# Refining a nanobody against a peptidase S26 protein

The target is a peptidase S26 domain-containing protein from an Actinomycetes bacterium.

Target sequence: MLVRALAVLLRPVVRRIEVVGVSMIPTYRPGEYVWAVRRWRPLRASVVVIVPLPEDRSREIMKRVETVTDQGVWLVGDNAQASTDSRSFGVVPIGAIRWLAYPQRLAIPNPA

Starting nanobody, numbered sequentially along the chain: EVQLVESGGGLVQAGGSLRLSCVASGIDVRSSFLAWYRQPPGNERDWVATIVGGGTYYADSVKGRFTVSRDNAKNTLYLQMNSLEPEDTATYYCWDWNNWIWGQGTLVTVSS

Predicted starting complex, target first:
Amino acid sequence: MLVRALAVLLRPVVRRIEVVGVSMIPTYRPGEYVWAVRRWRPLRASVVVIVPLPEDRSREIMKRVETVTDQGVWLVGDNAQASTDSRSFGVVPIGAIRWLAYPQRLAIPNPA
Amino acid sequence: EVQLVESGGGLVQAGGSLRLSCVASGIDVRSSFLAWYRQPPGNERDWVATIVGGGTYYADSVKGRFTVSRDNAKNTLYLQMNSLEPEDTATYYCWDWNNWIWGQGTLVTVSS
């Protein structure tokens, strides 16, 4: 039991994902590739995650954790004007967030 | 088999009230991560309210007017809607994050 639990924790699944859409501009741009890495740590504010949509489990979105509560997280896109996020689908349970995006990037201030 | 069945929708004048019910089977609403969504005519589904553990969470557009609750004995999730506005016209859906399942929806029409 314990050996199998440790083996699962040390065996991350990694997959390559193309960024589509504009919700994370300027931090991530459409057409670039990121790594989706199985979540290995507790979620914190500012972490970028990949999560399935409630309307269509086969579709995944990439968003930033804005707030962590004891029951779930509030997700936002870095491009607020062009993001479908927790303002549209609400608080997301921590257990639904199984993937982290790499490289992790801090939100880029956009000097206008 | 997990099933969610909404009821209580109907036609109501602006300023009125309705209480929606979502009867669950195959799950225990006490321990579930449950939410209400709504789909206005011609639009996508939008989050309304969430109940999980001891917490309730609301979309800004309904705060102070809508209350989500549950009755554990009846295994039922409720949405009390007060001070209804024409913009609240939508099909209301119950959602279970644990099993990734929607109810069939119940239509609420708010006339001016």

All structures and outcomes here are model predictions, and none has been checked by experiment.

## Trial 1

Binder Tyr57 in CDR2 rests on target Val91, and Trp100 in CDR3 covers target Pro52, Leu53, Pro54 and Arg57. Could Tyr57→Arg + Trp100→Tyr cost the binder some grip?

No, the predicted grip stays about the same, and neither change is kept. Arg57 adds target Trp74 and binder Phe33 gains target Gly72, while Tyr100 loses Leu53 and Pro54. Gains and losses may cancel.

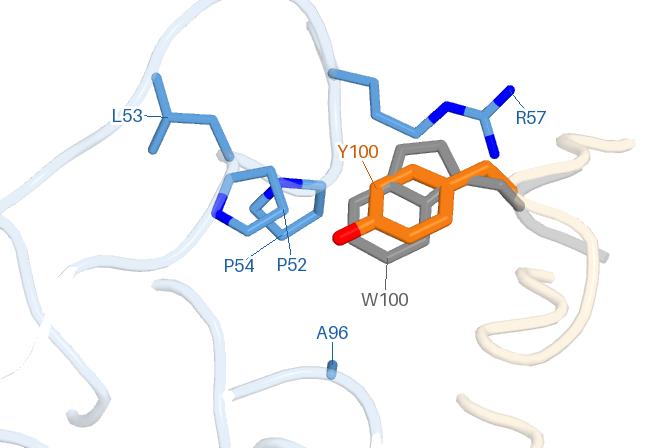
Trp100→Tyr, with the old side chain gray, the new one orange, and target residues including Pro52, Pro54 and Arg57 blue. Each close-up shows one of several predicted models, with close polar atoms joined by dashes; the text follows the consensus of the predictions, so the two can differ.

## Trial 2

Binder Phe33 in CDR1 lies against target Val91, Val92 and Pro93, and Val52 in CDR2 meets target Gln71. Is it true that Phe33→Leu + Val52→Ser binds about as well as the working design?

No, predicted binding is far worse, with no reliable placement on the target. Both side chains shrink, which may cost nonpolar packing, but their effects cannot be separated.

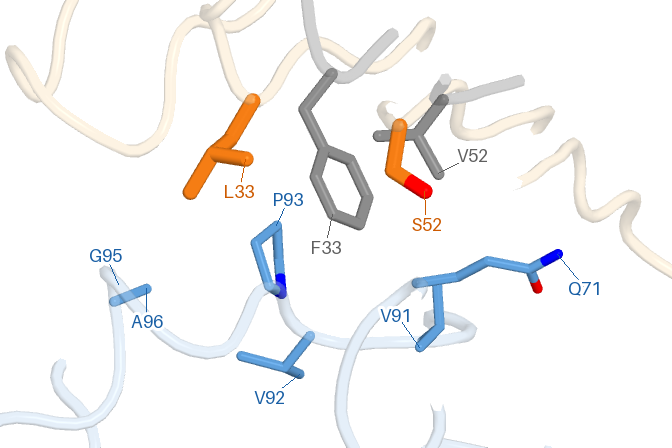
Phe33→Leu + Val52→Ser beside target Gln71, Val91, Val92 and Pro93.

## Trial 3

Binder Trp97 in CDR3 spans target Pro54, Val92, Pro93 and Ala96. How would you characterise binding after Trp97→Val?

It is severely impaired in the model, and the arrangement of the complex becomes uncertain. Valine is hydrophobic but probably too small to bridge these separate stretches of the target.

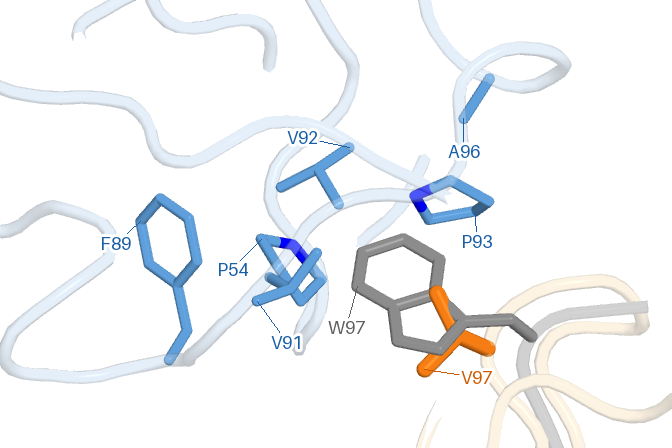
Trp97→Val among target Pro54, Val92, Pro93 and Ala96.

## Trial 4

Binder Trp100 lies along the target loop at Pro52, Leu53, Pro54 and Arg57. Can the Trp100→Met variant out-bind the working design?

No, it is predicted to fall far short, and no convincing complex emerges. A flexible chain may be a poor substitute for a flat ring against prolines.

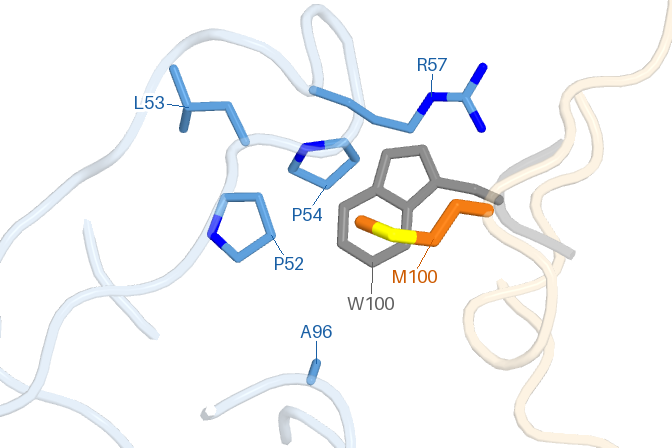
Trp100→Met beside target Pro52, Leu53, Pro54 and Arg57.

## Trial 5

Trp100→His replaces the same binder residue on the target's Pro52–Arg57 loop. Would it be expected to raise or lower binding?

Lower it, most likely by a lot. The model cannot settle on a bound position. Aromaticity alone seems insufficient, perhaps because histidine is smaller and more polar.

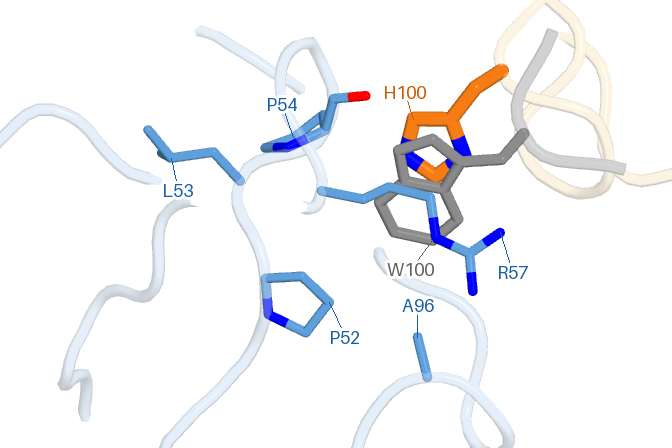
Trp100→His near target Pro52, Leu53, Pro54 and Arg57.

## Trial 6

Binder Gly54 in CDR2 and Asn98 in CDR3 make no lasting target contact. Is Gly54→Ser + Asn98→Asp affinity-enhancing, affinity-reducing or affinity-neutral?

It is roughly neutral by prediction, and is not kept. Neither new residue engages the target, which may explain the tolerance.

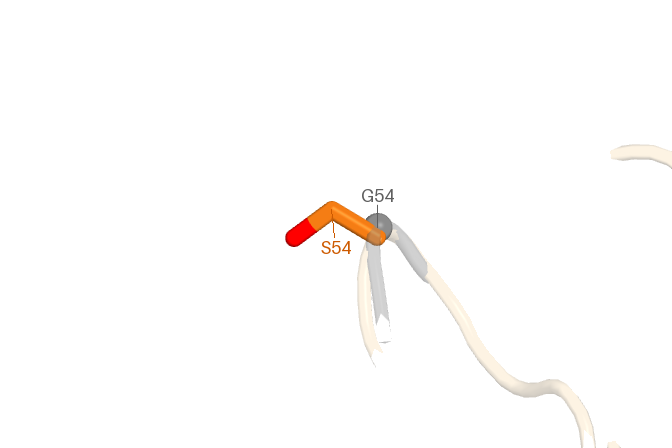
Gly54→Ser, with no target residue near enough to show.

## Trial 7

Binder Val52 touches target Gln71, and binder Tyr57 touches target Val91. Could Val52→Asn + Tyr57→Phe loosen the grip?

No, the modelled grip tightens, and both changes enter the working design. Asn52 contacts target Val91 and hydrogen-bonds to the backbone of Phe89 and Val91, while Phe57 lies against target Ser88, Phe89 and Gly90. An amide can pair with exposed backbone as valine cannot, though either change could be responsible.

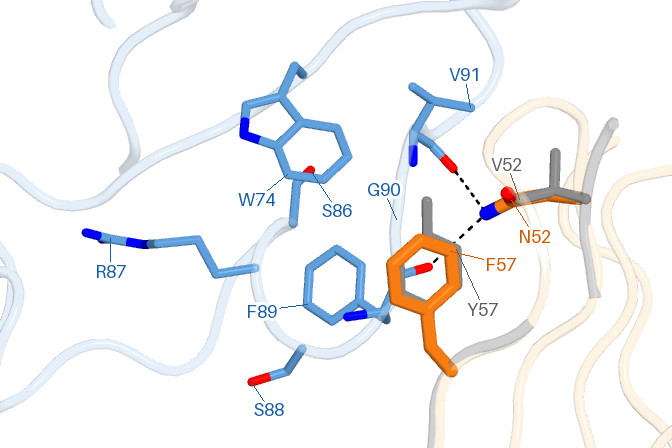
Val52→Asn + Tyr57→Phe by target Ser88 through Val91, with the old binder overlaid on the new pose.

## Trial 8

Binder Asp28 in CDR1 has no regular target partner. Is it true that Asp28→Thr binds about as well as the working design?

No, the variant is predicted to bind worse. Thr28 has no regular partner either, so contacts do not explain the loss.

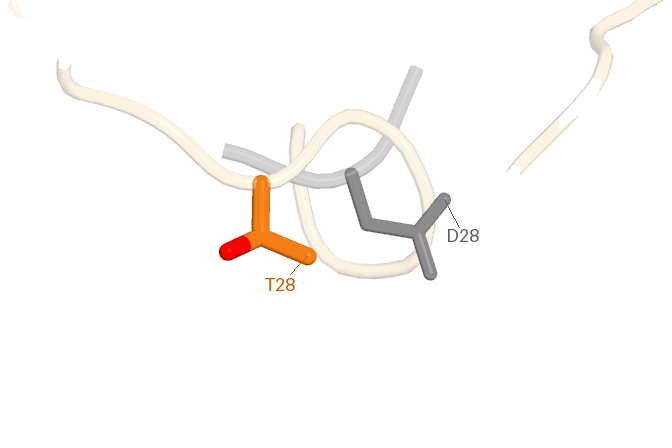
Asp28→Thr, with no target residue close enough to draw.

## Trial 9

Binder Gly54 now grazes target Val91, while Trp97 still spans target Pro54, Val92, Pro93 and Ala96. How would you describe binding after Gly54→Asp + Trp97→Ile?

Predicted binding is greatly impaired, with no dependable structure. Losing the large ring is the likelier cause, given Trial 3, but Asp54 could contribute.

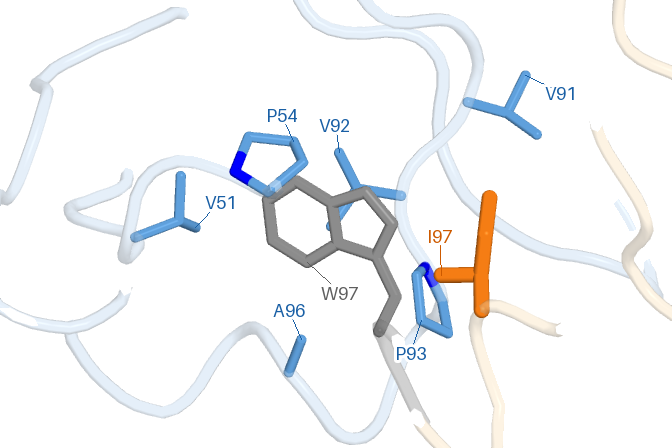
Trp97→Ile among target Pro54, Val92, Pro93 and Ala96.

## Trial 10

Binder Phe33 sits on target Val91, Val92 and Pro93. Can Phe33→Tyr out-bind the working design?

No, it falls far short in the prediction, and its placement is unclear. The only addition is a hydroxyl, which may crowd this nonpolar patch or be buried without a partner.

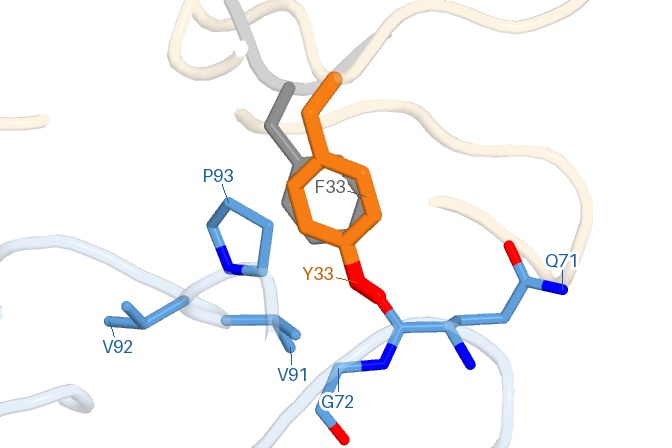
Phe33→Tyr beside target Gln71, Gly72 and Val91 through Pro93.

## Trial 11

Binder Asp28 lacks a consistent contact, whereas Asn52 touches target Val91 and bonds to the Phe89 and Val91 backbone. Should Asp28→Thr + Asn52→Val raise or lower binding?

Lower it, the model predicts. Val52 trades those contacts for target Gln71, and binder Phe33 loses target Val92. The missing hydrogen bonds may matter, but Asp28→Thr was already unfavorable alone.

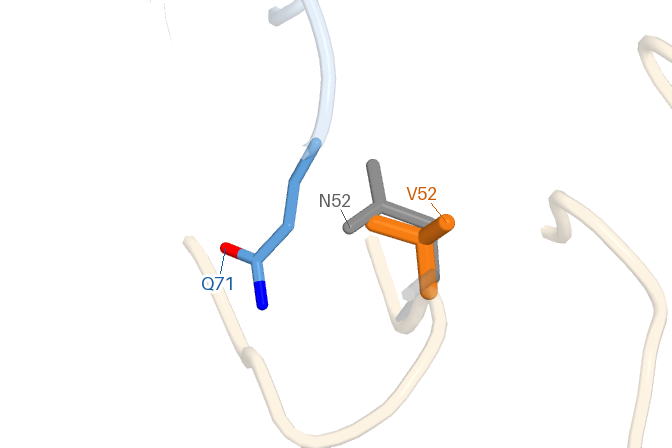
Asn52→Val near target Gln71, with the old binder overlaid on the new pose.

## Trial 12

Binder Phe57 covers target Ser88, Phe89 and Gly90, and its neighbor Tyr58 brushes Ser88. Would you class Phe57→His + Tyr58→Leu as enhancing, reducing or neutral for affinity?

It reduces computed affinity. His57 touches only target Val91, and Leu58 makes no lasting contact. Reduced coverage of this loop is a plausible cause, although neither change is isolated.

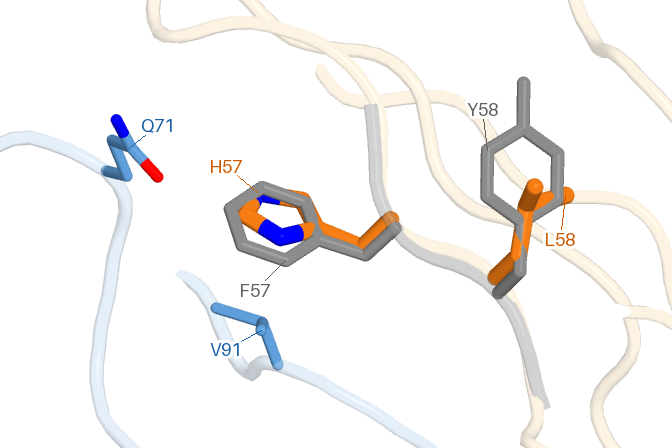
Phe57→His + Tyr58→Leu near target Gln71 and Val91, with the old binder overlaid on the new pose.

## Trial 13

Binder Asn98 now rests against target Pro93. Could Asn98→Leu cost some grip?

Yes, the predicted grip loosens. Leu98 only skims Pro93, and binder Phe33 loses target Val92. Extra hydrophobicity apparently does not help when the side chain fits less closely.

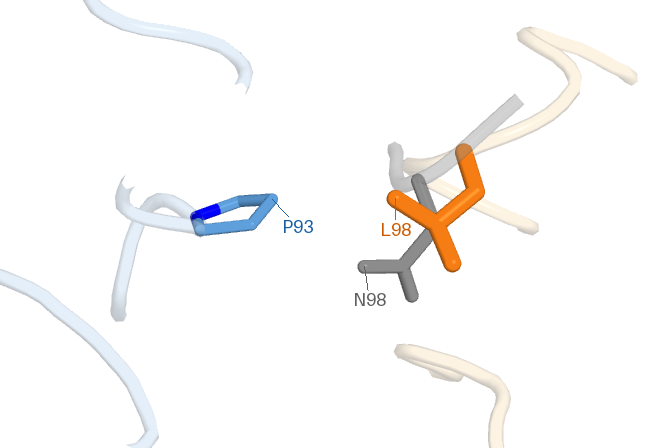
Asn98→Leu next to target Pro93.

## Trial 14

Binder Trp97 links target Pro54 with Val92, Pro93 and Ala96. Is it true that Trp97→Gln and the working design bind about equally?

No, the variant is modelled as far worse, without a trustworthy docked position. Like valine and isoleucine, glutamine lacks the broad ring this site appears to need.

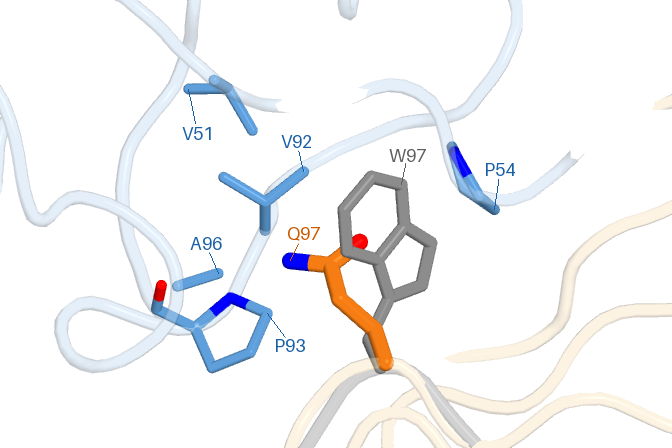
Trp97→Gln overlaid on the earlier pose, near target Pro54, Val92, Pro93 and Ala96.

## Trial 15

Binder Thr56 in CDR2 makes no persistent target contact. How would you characterise binding after Thr56→Leu?

Predicted binding improves, and Leu56 joins the working design. It makes no persistent contact itself, but binder Phe57 gains target Gln71. The effect may be indirect, through a shift in CDR2.

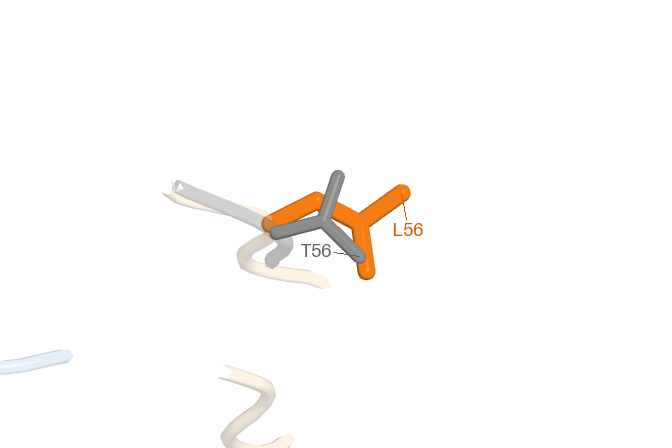
Thr56→Leu, with the old binder overlaid on the new pose and no target residue near enough to show.

## Trial 16

Binder Phe33 now contacts target Gln71, Gly72, Val91 and Pro93, and binder Gly54 just reaches Gln71. Can Phe33→Met + Gly54→Asp out-bind the working design?

Yes, it is predicted to, and both changes are kept. Met33 settles on target Val91, Val92 and Pro93, while Asp54 only grazes Gln71. Binder Arg45 gains a salt bridge to target Glu55, Asn52 gains target Gln71, and Trp97 loses target Ala96. Flexible, nonpolar methionine may fit where branched leucine or hydroxyl-bearing tyrosine cannot, but the credit belongs to the pair.

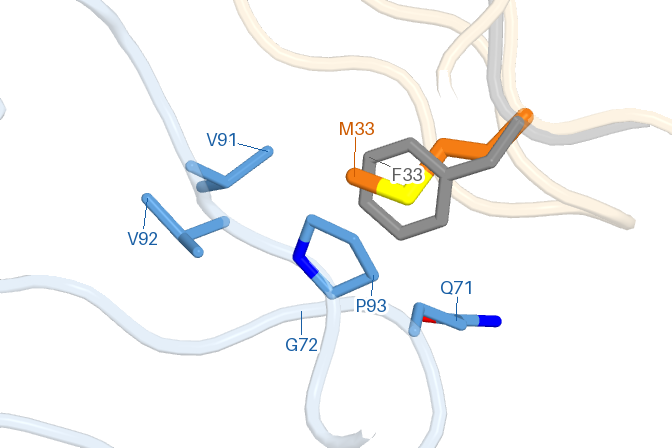
Phe33→Met beside target Gln71, Gly72 and Val91 through Pro93.

## Trial 17

Binder Trp100 still covers target Pro52, Leu53, Pro54 and Arg57. Would Trp100→Tyr alone be expected to raise or lower binding?

Lower it, most likely. Tyr100 retains only Arg57, and binder Trp102 shifts its packing from target Pro54 to Glu55. The smaller ring seems to cover too little. In Trial 1, binder Arg57 or the different surroundings may have masked that cost.

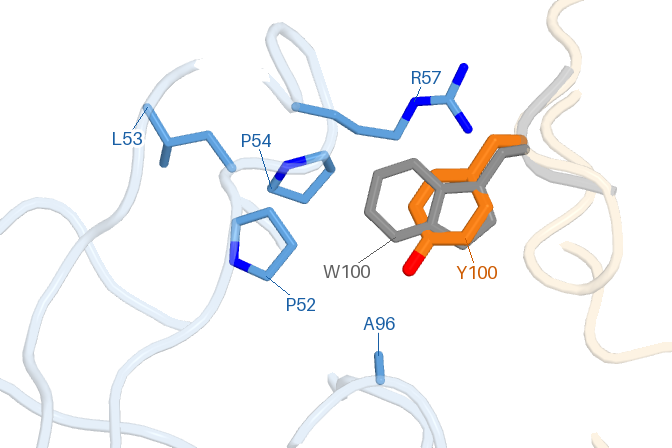
Trp100→Tyr beside target Pro52, Leu53, Pro54 and Arg57.

## What this target wants

The best design carries Phe33→Met + Val52→Asn + Gly54→Asp + Thr56→Leu + Tyr57→Phe. It is predicted to bind far better than the start, with a confidently modelled interface.

Final sequence: EVQLVESGGGLVQAGGSLRLSCVASGIDVRSSMLAWYRQPPGNERDWVATINGDGLFYADSVKGRFTVSRDNAKNTLYLQMNSLEPEDTATYYCWDWNNWIWGQGTLVTVSS

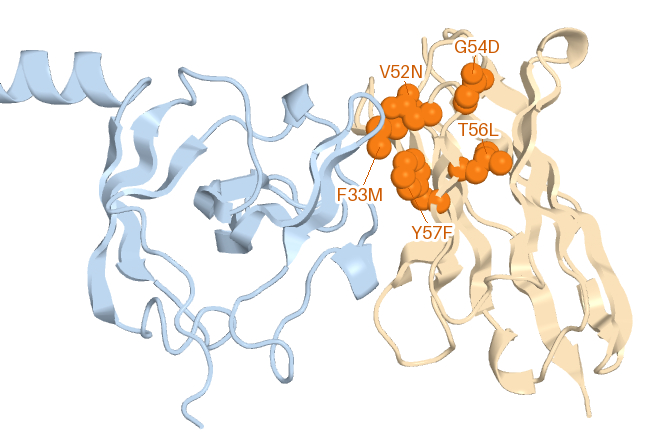
The final complex, with the target pale blue, the binder pale orange and the changed side chains as orange spheres.

The predictions favor broad aromatic surfaces around target Pro54, supplied by binder Trp95, Trp97, Trp100 and Trp102. In the unvaried framework, Tyr37 and Trp47 press against target Phe89 and hydrogen-bond to its loop's backbone, while Arg45 pairs with target Glu55.

Against target Val91–Pro93, they favor nonpolar methionine or phenylalanine at binder position 33. In CDR2 they favor Leu56, and a hydrogen-bonding Asn52 together with an aromatic Phe57. The partners of that pair can shift: Asn52 ends up bonded to the backbone of target Gln71, and Phe57 rests on Gln71 and Val91.

The predictions argue against shrinking binder Trp97 or Trp100, or introducing Tyr33, Leu98 or Thr28.